# Side-chain swaps in a nanobody designed against a Streptomyces oxidase-family protein

The starting design was a nanobody (VHH) with no reliably defined position on its target, a pyridoxamine 5'-phosphate oxidase family protein from Streptomyces. All structures and binding changes described here were computed, and none was confirmed by measurement.

Target sequence: MYQNGAFRALDRQESLRLLAKAPVGRVVYTRQALPAVLPVNFSLDTDTSVLLCTSPDSDLVRAIDGGVVAFEADEFHAATRSGWSVVVTGRAAVVTDQAEHERLSRDGPTSWMPLPGAVFVRIESEIVTGRELDGARGYP

Starting nanobody sequence: QVQLQESGGGLVQPGGSLRLSCAASGDISGYDELGWYRQSPGKQRELVATIIKRNFKLHVYSVKGRFTISRENAKNAWYLQMNSLKPEDTGVYYCHAEKSIFISSWGQGTQVTVSS

Predicted starting complex, target first:
């Protein structure tokens, strides 16, 4: 039993479960040899990937060339200084298959702002790392 | 807080199928998570499958490819289709609904027995 702000490592299943509840996350990628961070709306497609909906003109779309990115989401409760964070690390690519694009247009993430000609970016959840701080989750 | 009732459990031979249903007493469309748990004899209750938010479905490794969770908001219900059942799937299955970290409900449980 962990207490008093101790970190607890989360397994993959619990990490993905928590990630799925977050409304926004951040993609971390390389742009012109420098780290870049982009807050985005997202969803999980399966237990294997994170999906973003973004503008075809975004710097993320231009920077992606099958490279590895990180994706992070978290939730903290300020009064208790407790919460969780999850990082997904994996290859990212623009979804180009037309059948997948149509499915994601129906069932996938939507931007909070209108995005004419929106594209989907898929990040494979190759490495999933989750941490929970002083959390009540999983206690009887 | 909604009240939940499971149905569809029973005795089935290995390789068989069952469909569990969870009926809620009220609107579930705003719930964060709708799930199924099971408790095998001598073990703790464990997650089987869950729907998070609108459409993210998570199935634990031991049932992935054999079980499918689904929901029907118009009926305030969700389901677990269980195919290719094995003796180790035997247990009491509970539905669970979480509106928030502070508001959740459990069903009473339905027995699933897989034996030859």
């Amino acid at each position: 039993m962990y207490q008093n702000g101790a970190f607890r490592a989360l397994d993959r299943q619990e990490s993905l479960r928590l990630l799925a509840k977050a409304p926004v996350g951040r993609v971390v990628y390389t742009r012109q040899a420098l780290p870049a961070v982009l807050p985005v709306n997202f969803s999980l497609d399966t237990d294997t990937s994170v999906l973003l909906c973004t503008s075809p003109d975004s710097d993320l779309v231009r920077a992606i060339d099958g490279g590895v990115v990180a994706f992070e989401a978290d939730e903290f409760h300020a009064a208790t200084r407790s919460g969780w964070s999850v990082v997904v690390t994996g290859r990212a690519a623009v979804v180009t298959d037309q059948a997948e694009h149509e499915r994601l247009s129906r069932d996938g993430p939507t931007s909070w702002m209108p995005l004419p000609g929106a594209v989907f970016v898929r990040i494979e959840s190759e490495i999933v790392t989750g941490r929970e701080l002083d959390g009540a989750r999983g206690y009887p | 807080q909604v009240q939940l009732q499971e149905s569809g459990g029973g005795l089935v031979q290995p390789g068989g199928s069952l469909r569990l249903s969870c009926a809620a007493s009220g609107d579930i469309s705003g719930y964060d998570e709708l799930g199924w748990y099971r408790q095998s004899p001598g073990k703790q209750r464990e997650l089987v499958a869950t729907i998070i938010k609108r459409n993210f479905k998570l199935h634990v490794y031991s049932v992935k490819g054999r079980f499918t969770i689904s929901r029907e908001n118009a009926k305030n219900a969700w389901y677990l289709q269980m195919n290719s059942l094995k003796p180790e799937d035997t247990g009491v299955y509970y539905c669970h609904a979480e509106k928030s970290i502070f508001i959740s409900s459990w069903g009473q449980g339905t027995q699933v027995t897989v034996s030859s």

Residues were numbered sequentially along each chain, without an antibody numbering scheme. Every swap was made in the binder, and each step was compared with the baseline, the best design up to that point.

## 1. I52L

According to the prediction, I52L in CDR2 made the binder worse at holding the target. Leucine kept the size and hydrophobicity of isoleucine but moved the branch farther from the backbone. Neither version had a dependable pose, so contacts could not explain the difference. The starting design remained the baseline.

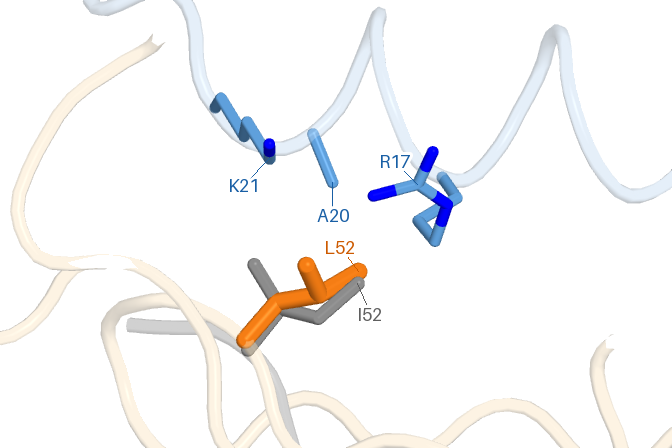
I52L near target R17, A20 and K21, with the old side chain gray, the new one orange and target residues blue. These views use one predicted model apiece and draw its polar contacts as dashes; a bond that most other predictions lack is treated as absent in the text.

## 2. L58D

The predicted binding verdict for L58D, also in CDR2, was a decline. A hydrophobic side chain became a short, negatively charged one. The binder's placement was uncertain before and after, leaving no structural explanation, and the swap was dropped.

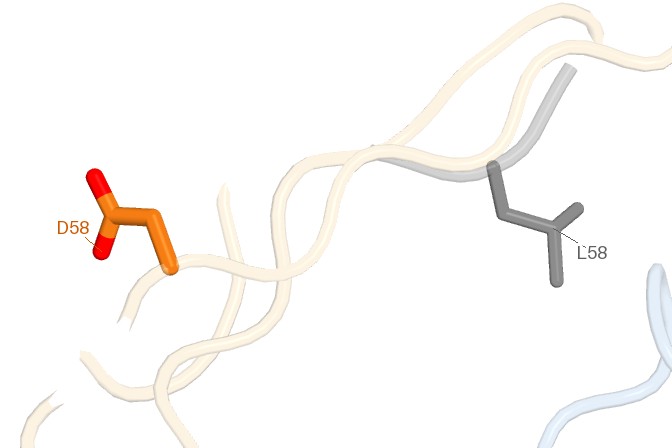
L58D, with the old binder laid onto the new pose and no target residue close enough to draw.

## 3. I52V

Benchmarked against the baseline, the I52V variant ranked higher for predicted binding. The binder now had a defined pose, with its V52 resting against A20 and K21 on a target helix. Valine is branched like isoleucine but one carbon smaller. Given the result with leucine, this suggested room for only a compact side chain beside the target's alanine methyl group and lysine stem. I52V entered the baseline.

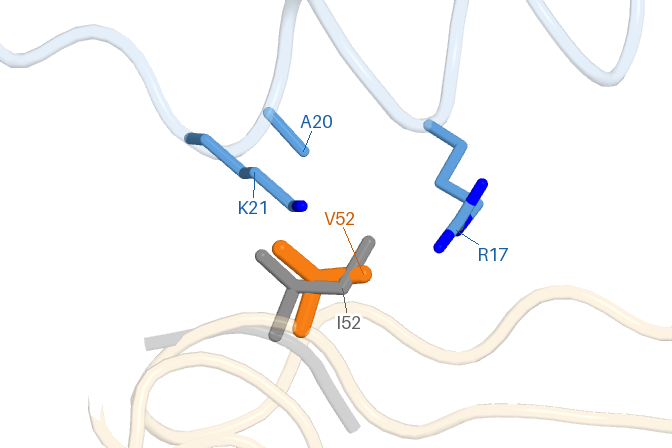
I52V beside target R17, A20 and K21.

## 4. E33R + L58G

E33R + L58G was predicted to leave the binder much worse at holding the target. Binder E33, in CDR1, had lain against target R17 and K21 and formed salt bridges with them, while binder L58 had touched target Q13. The variant had no clear pose. Arginine plausibly brought charge repulsion, and glycine removed a packing side chain, but their effects could not be separated. Neither was kept.

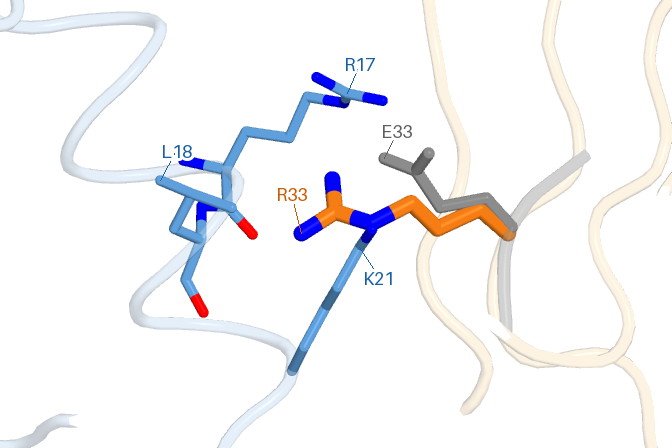
E33R near target R17, L18 and K21, with the variant laid onto the earlier pose.

## 5. E33T + L58Y

For E33T + L58Y, the computed verdict was a large loss of binding. Neutral threonine could not reproduce the salt bridges from binder E33 to target R17 and K21, and tyrosine put a bulky ring where leucine had met target Q13. The binder could no longer be placed reliably. Either change might have been responsible, and the pair was discarded.

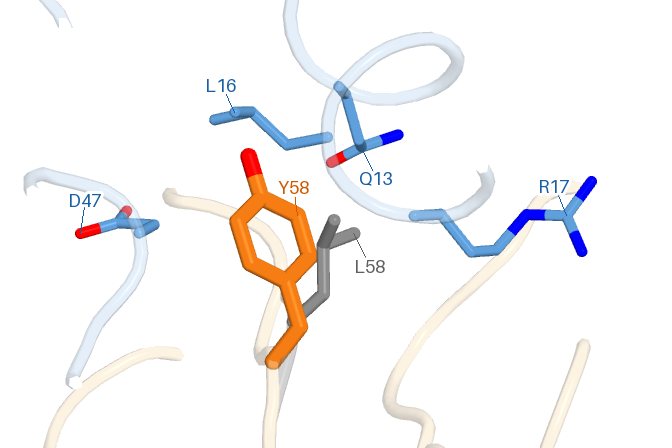
L58Y with target Q13, L16, R17 and D47.

## 6. F56Q

The F56Q variant ranked far below the baseline for predicted binding. Binder F56, in CDR2, had packed against target A20, L44 and T48, reaching from the helix to a strand. With glutamine, the pose became uncertain. A flexible polar amide was probably a poor substitute for a broad hydrophobic ring on this largely nonpolar patch. F56 was retained.

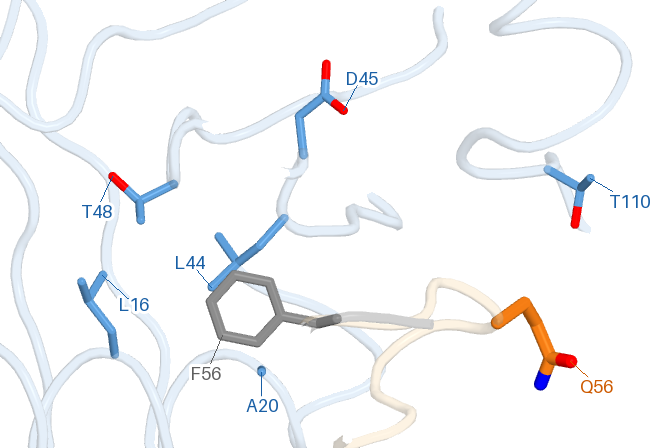
F56Q near target L16, A20, L44 and T48, with the variant laid onto the earlier pose.

## 7. E33Y + L58M

In the prediction, E33Y + L58M made the binder much poorer at holding the target. Tyrosine removed the charge that had paired with target R17 and K21, whereas methionine preserved hydrophobic character near target Q13. No dependable pose remained. The missing acid was a plausible cause, although methionine was not tested alone. The baseline was unchanged.

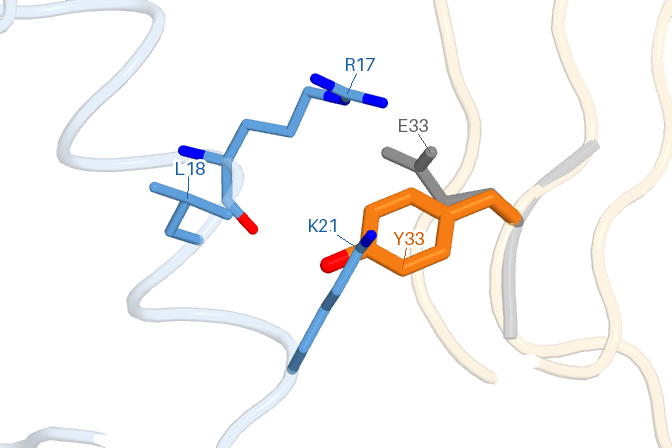
E33Y near target R17, L18 and K21, with the variant laid onto the earlier pose.

## 8. K53M + N55L

The modelled verdict on K53M + N55L, both in CDR2, was sharply worsened binding. Binder K53 had packed against target K21, and binder N55 had only grazed target D107. Making both positions hydrophobic left the binder without a settled placement. The loop may have needed polar groups here, but these contacts did not identify a cause. Both swaps were dropped.

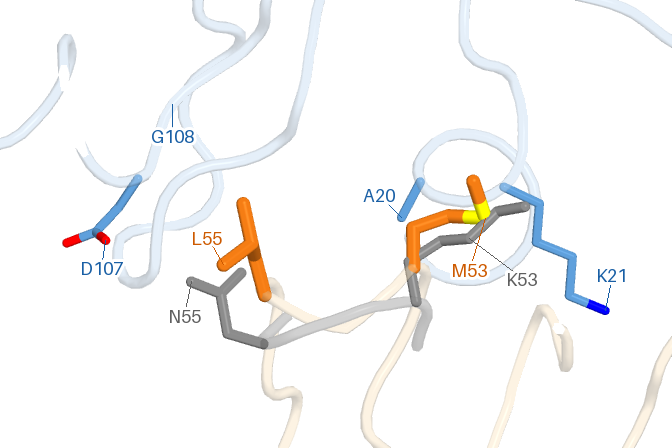
K53M + N55L with target A20, K21, D107 and G108.

## 9. E33H

Against the baseline, E33H ranked far lower for predicted binding. The salt bridges from binder E33 to target R17 and K21 disappeared along with the defined pose. Histidine can form hydrogen bonds but offers no carboxylate. Because this swap stood alone, it supported the inference that the basic patch needed an acidic partner at position 33. It was not carried forward.

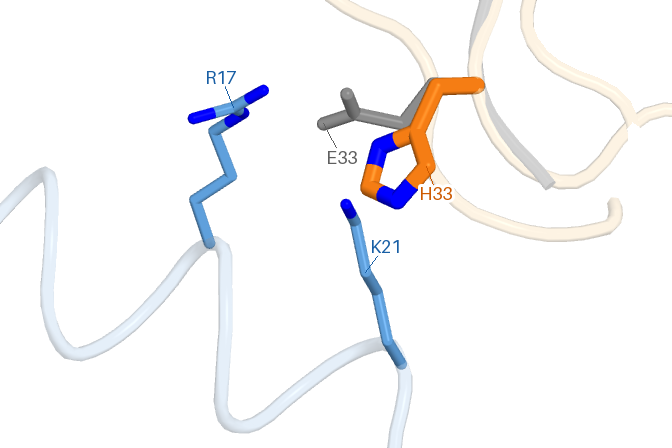
E33H near target R17 and K21, with the variant laid onto the earlier pose.

## 10. E33D + L34W

According to the calculation, E33D + L34W in CDR1 made the binder better at holding the target. The shorter aspartate preserved the packing and salt bridges with target R17 and K21. Neither leucine nor tryptophan at binder position 34 made persistent target contact.

Elsewhere, binder D32 gained a salt bridge to target K21, binder K53 formed a hydrogen bond to that residue's backbone, and binder L58 reached target L16. The shorter acid or the larger neighbour might have adjusted the fit, but neither could be credited alone. Both joined the baseline.

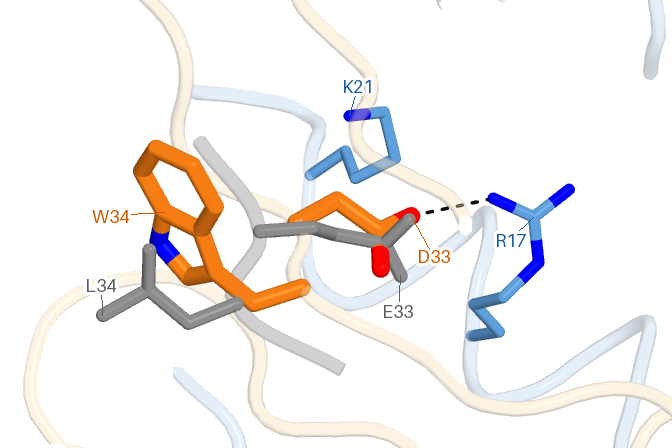
E33D + L34W with target R17 and K21.

## 11. L58N + I101T

The predicted verdict for L58N + I101T was a steep fall in binding. Binder L58 had packed against target Q13, L16 and R17, and binder I101, in CDR3, against target G83 and W84. Both became smaller and more polar, and the pose was no longer well defined. Lost hydrophobic packing at either site could have accounted for this. The pair was rejected.

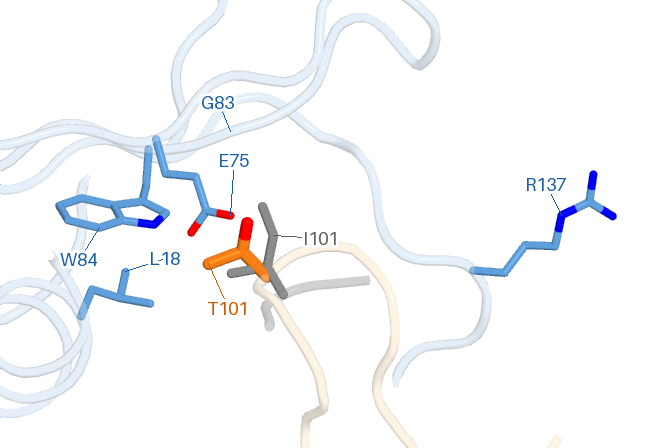
I101T with target L18, E75, G83 and W84.

## 12. H59Y

Compared with the baseline, the CDR2 variant H59Y ranked higher for predicted binding. Position 59 hydrogen-bonded to target Q13 through its backbone both before and after, so the new ring added no direct contact. Binder framework residue Y37 gained packing against target E14, while binder F56 lost contact with target D45. The benefit may have been indirect, and the contacts did not clearly explain it. H59Y was carried forward.

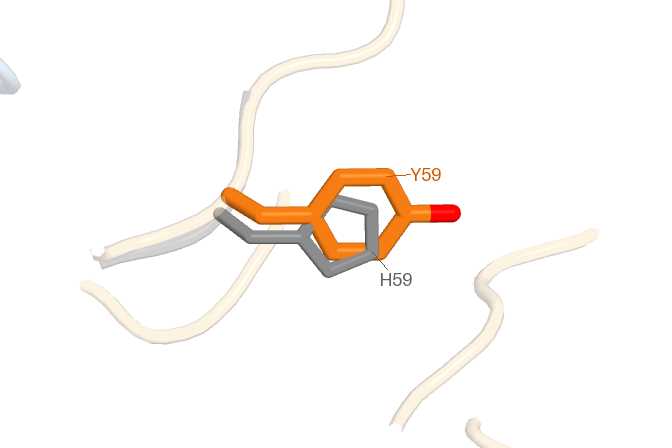
H59Y, with no target residue close enough to draw.

## 13. T50K

T50K in CDR2 was computed to make the binder far worse at holding the target. The small threonine had sat against target R17, and with lysine there was no reliable pose. A long, positively charged side chain probably crowded or repelled the arginine on which binder D33 relied. T50 stayed.

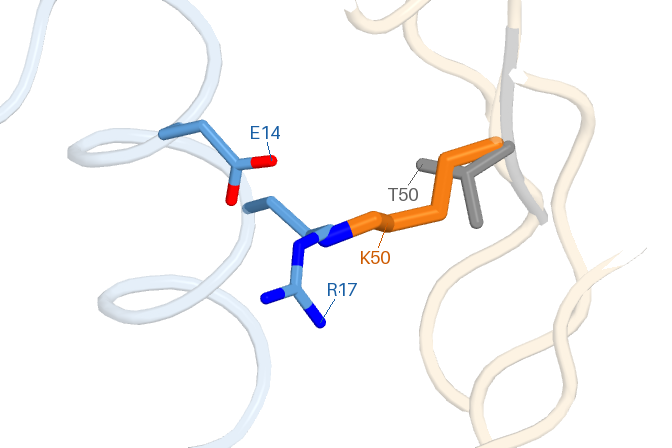
T50K near target E14 and R17, with the variant laid onto the earlier pose.

## 14. V52S

The verdict on V52S was weaker predicted binding. Valine had packed against target A20 and K21, whereas serine only brushed A20, and the pose shifted. Binder D33 lost its salt bridge to target K21, binder K53 its hydrogen bond to the K21 backbone, and binder Y37 its packing on target E14. New contacts from binder D32, R54 and F102 to target K21, P23 and E132, respectively, apparently did not compensate.

Serine seemed too small or polar for a site where isoleucine and leucine had seemed too large. V52 was retained.

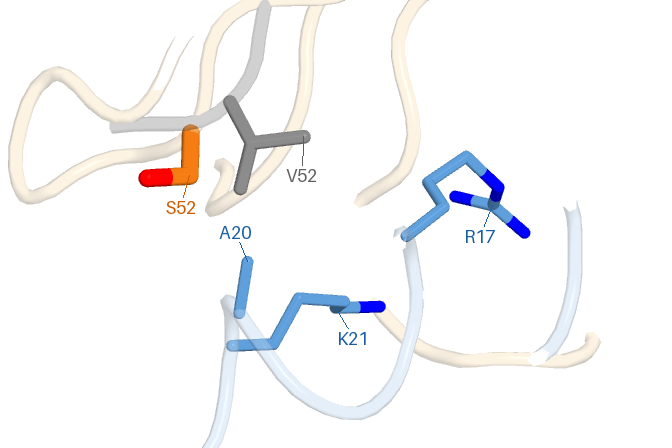
V52S beside target R17, A20 and K21.

## 15. G30R + S100N

Benchmarked against the baseline, G30R + S100N ranked higher for predicted binding. Binder position 30, in CDR1, had no lasting target contact with either residue. In CDR3, binder S100 had lightly touched target E75, and asparagine lightly touched both E75 and K21. Binder D32 exchanged its salt bridge to target K21 for packing, and binder F102 lost contact with target S82. These changes did not explain the gain or assign it to either swap. Both entered the baseline.

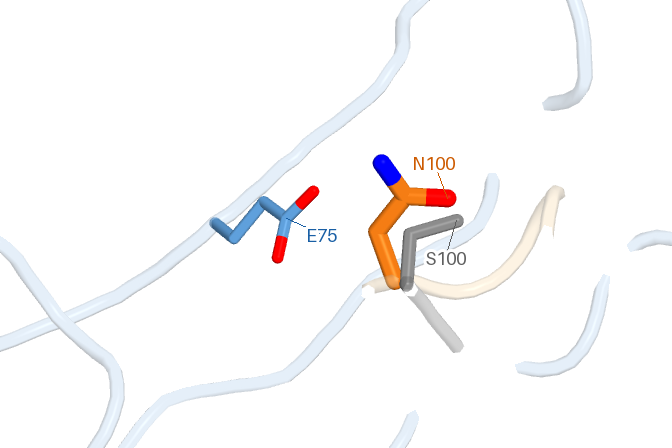
S100N beside target E75.

## 16. D33Y

According to the prediction, D33Y in CDR1 left the binder much worse at holding the target. Aspartate had packed against and formed salt bridges with target R17 and K21, while the tyrosine variant could not be placed with confidence. As with histidine, losing the negative charge was the likely reason, perhaps compounded by the ring's bulk. D33 was kept.

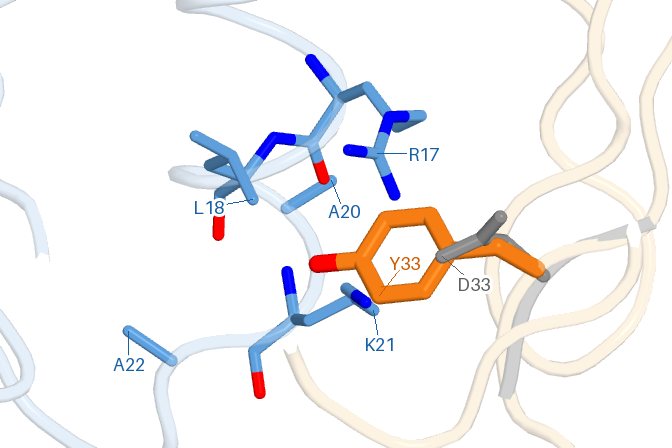
D33Y near target R17, L18 and K21, with the variant laid onto the earlier pose.

## The final design and the target's preferences

The best design came from step 15 and carried G30R + E33D + L34W + I52V + H59Y + S100N. It ranked far above the start for predicted binding and had a confidently modelled interface.

Final nanobody sequence: QVQLQESGGGLVQPGGSLRLSCAASGDISRYDDWGWYRQSPGKQRELVATIVKRNFKLYVYSVKGRFTISRENAKNAWYLQMNSLKPEDTGVYYCHAEKNIFISSWGQGTQVTVSS

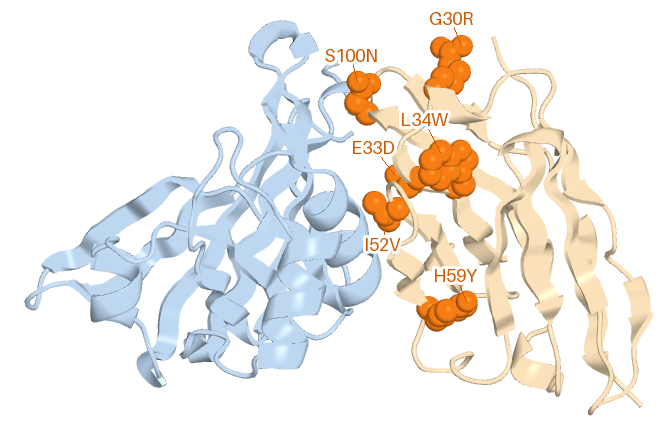
The final complex, with the target pale blue, the binder pale orange and side chains differing from the start as orange spheres.

The modelled interface centred on the target helix bearing R17 and K21, both of which formed salt bridges with binder D33 and E98. Binder T50, V52, K53 and L58 packed along this helix, and binder F56 covered target A20, L44 and T46. Binder Y37 hydrogen-bonded to target E14 and R17, and binder K64 paired with target D47. In CDR3, I101 and F102 met target H77, with F102 also reaching T80. The roles of binder Y37, K64, E98 and F102 were not tested by swaps.

The predictions favored an acid at binder position 33, facing the target's basic pair, and a compact hydrophobic valine at 52. They also favored phenylalanine over glutamine at 56, small neutral threonine over lysine at 50, and tyrosine over histidine at 59. Support for hydrophobic residues at 58 and 101, and polar ones at 53 and 55, was less direct because it came mostly from paired swaps. The changes to avoid, by these predictions, were removing the negative charge at 33, adding positive charge against target R17, overfilling or underfilling the space at 52, and replacing hydrophobic packing residues with polar ones.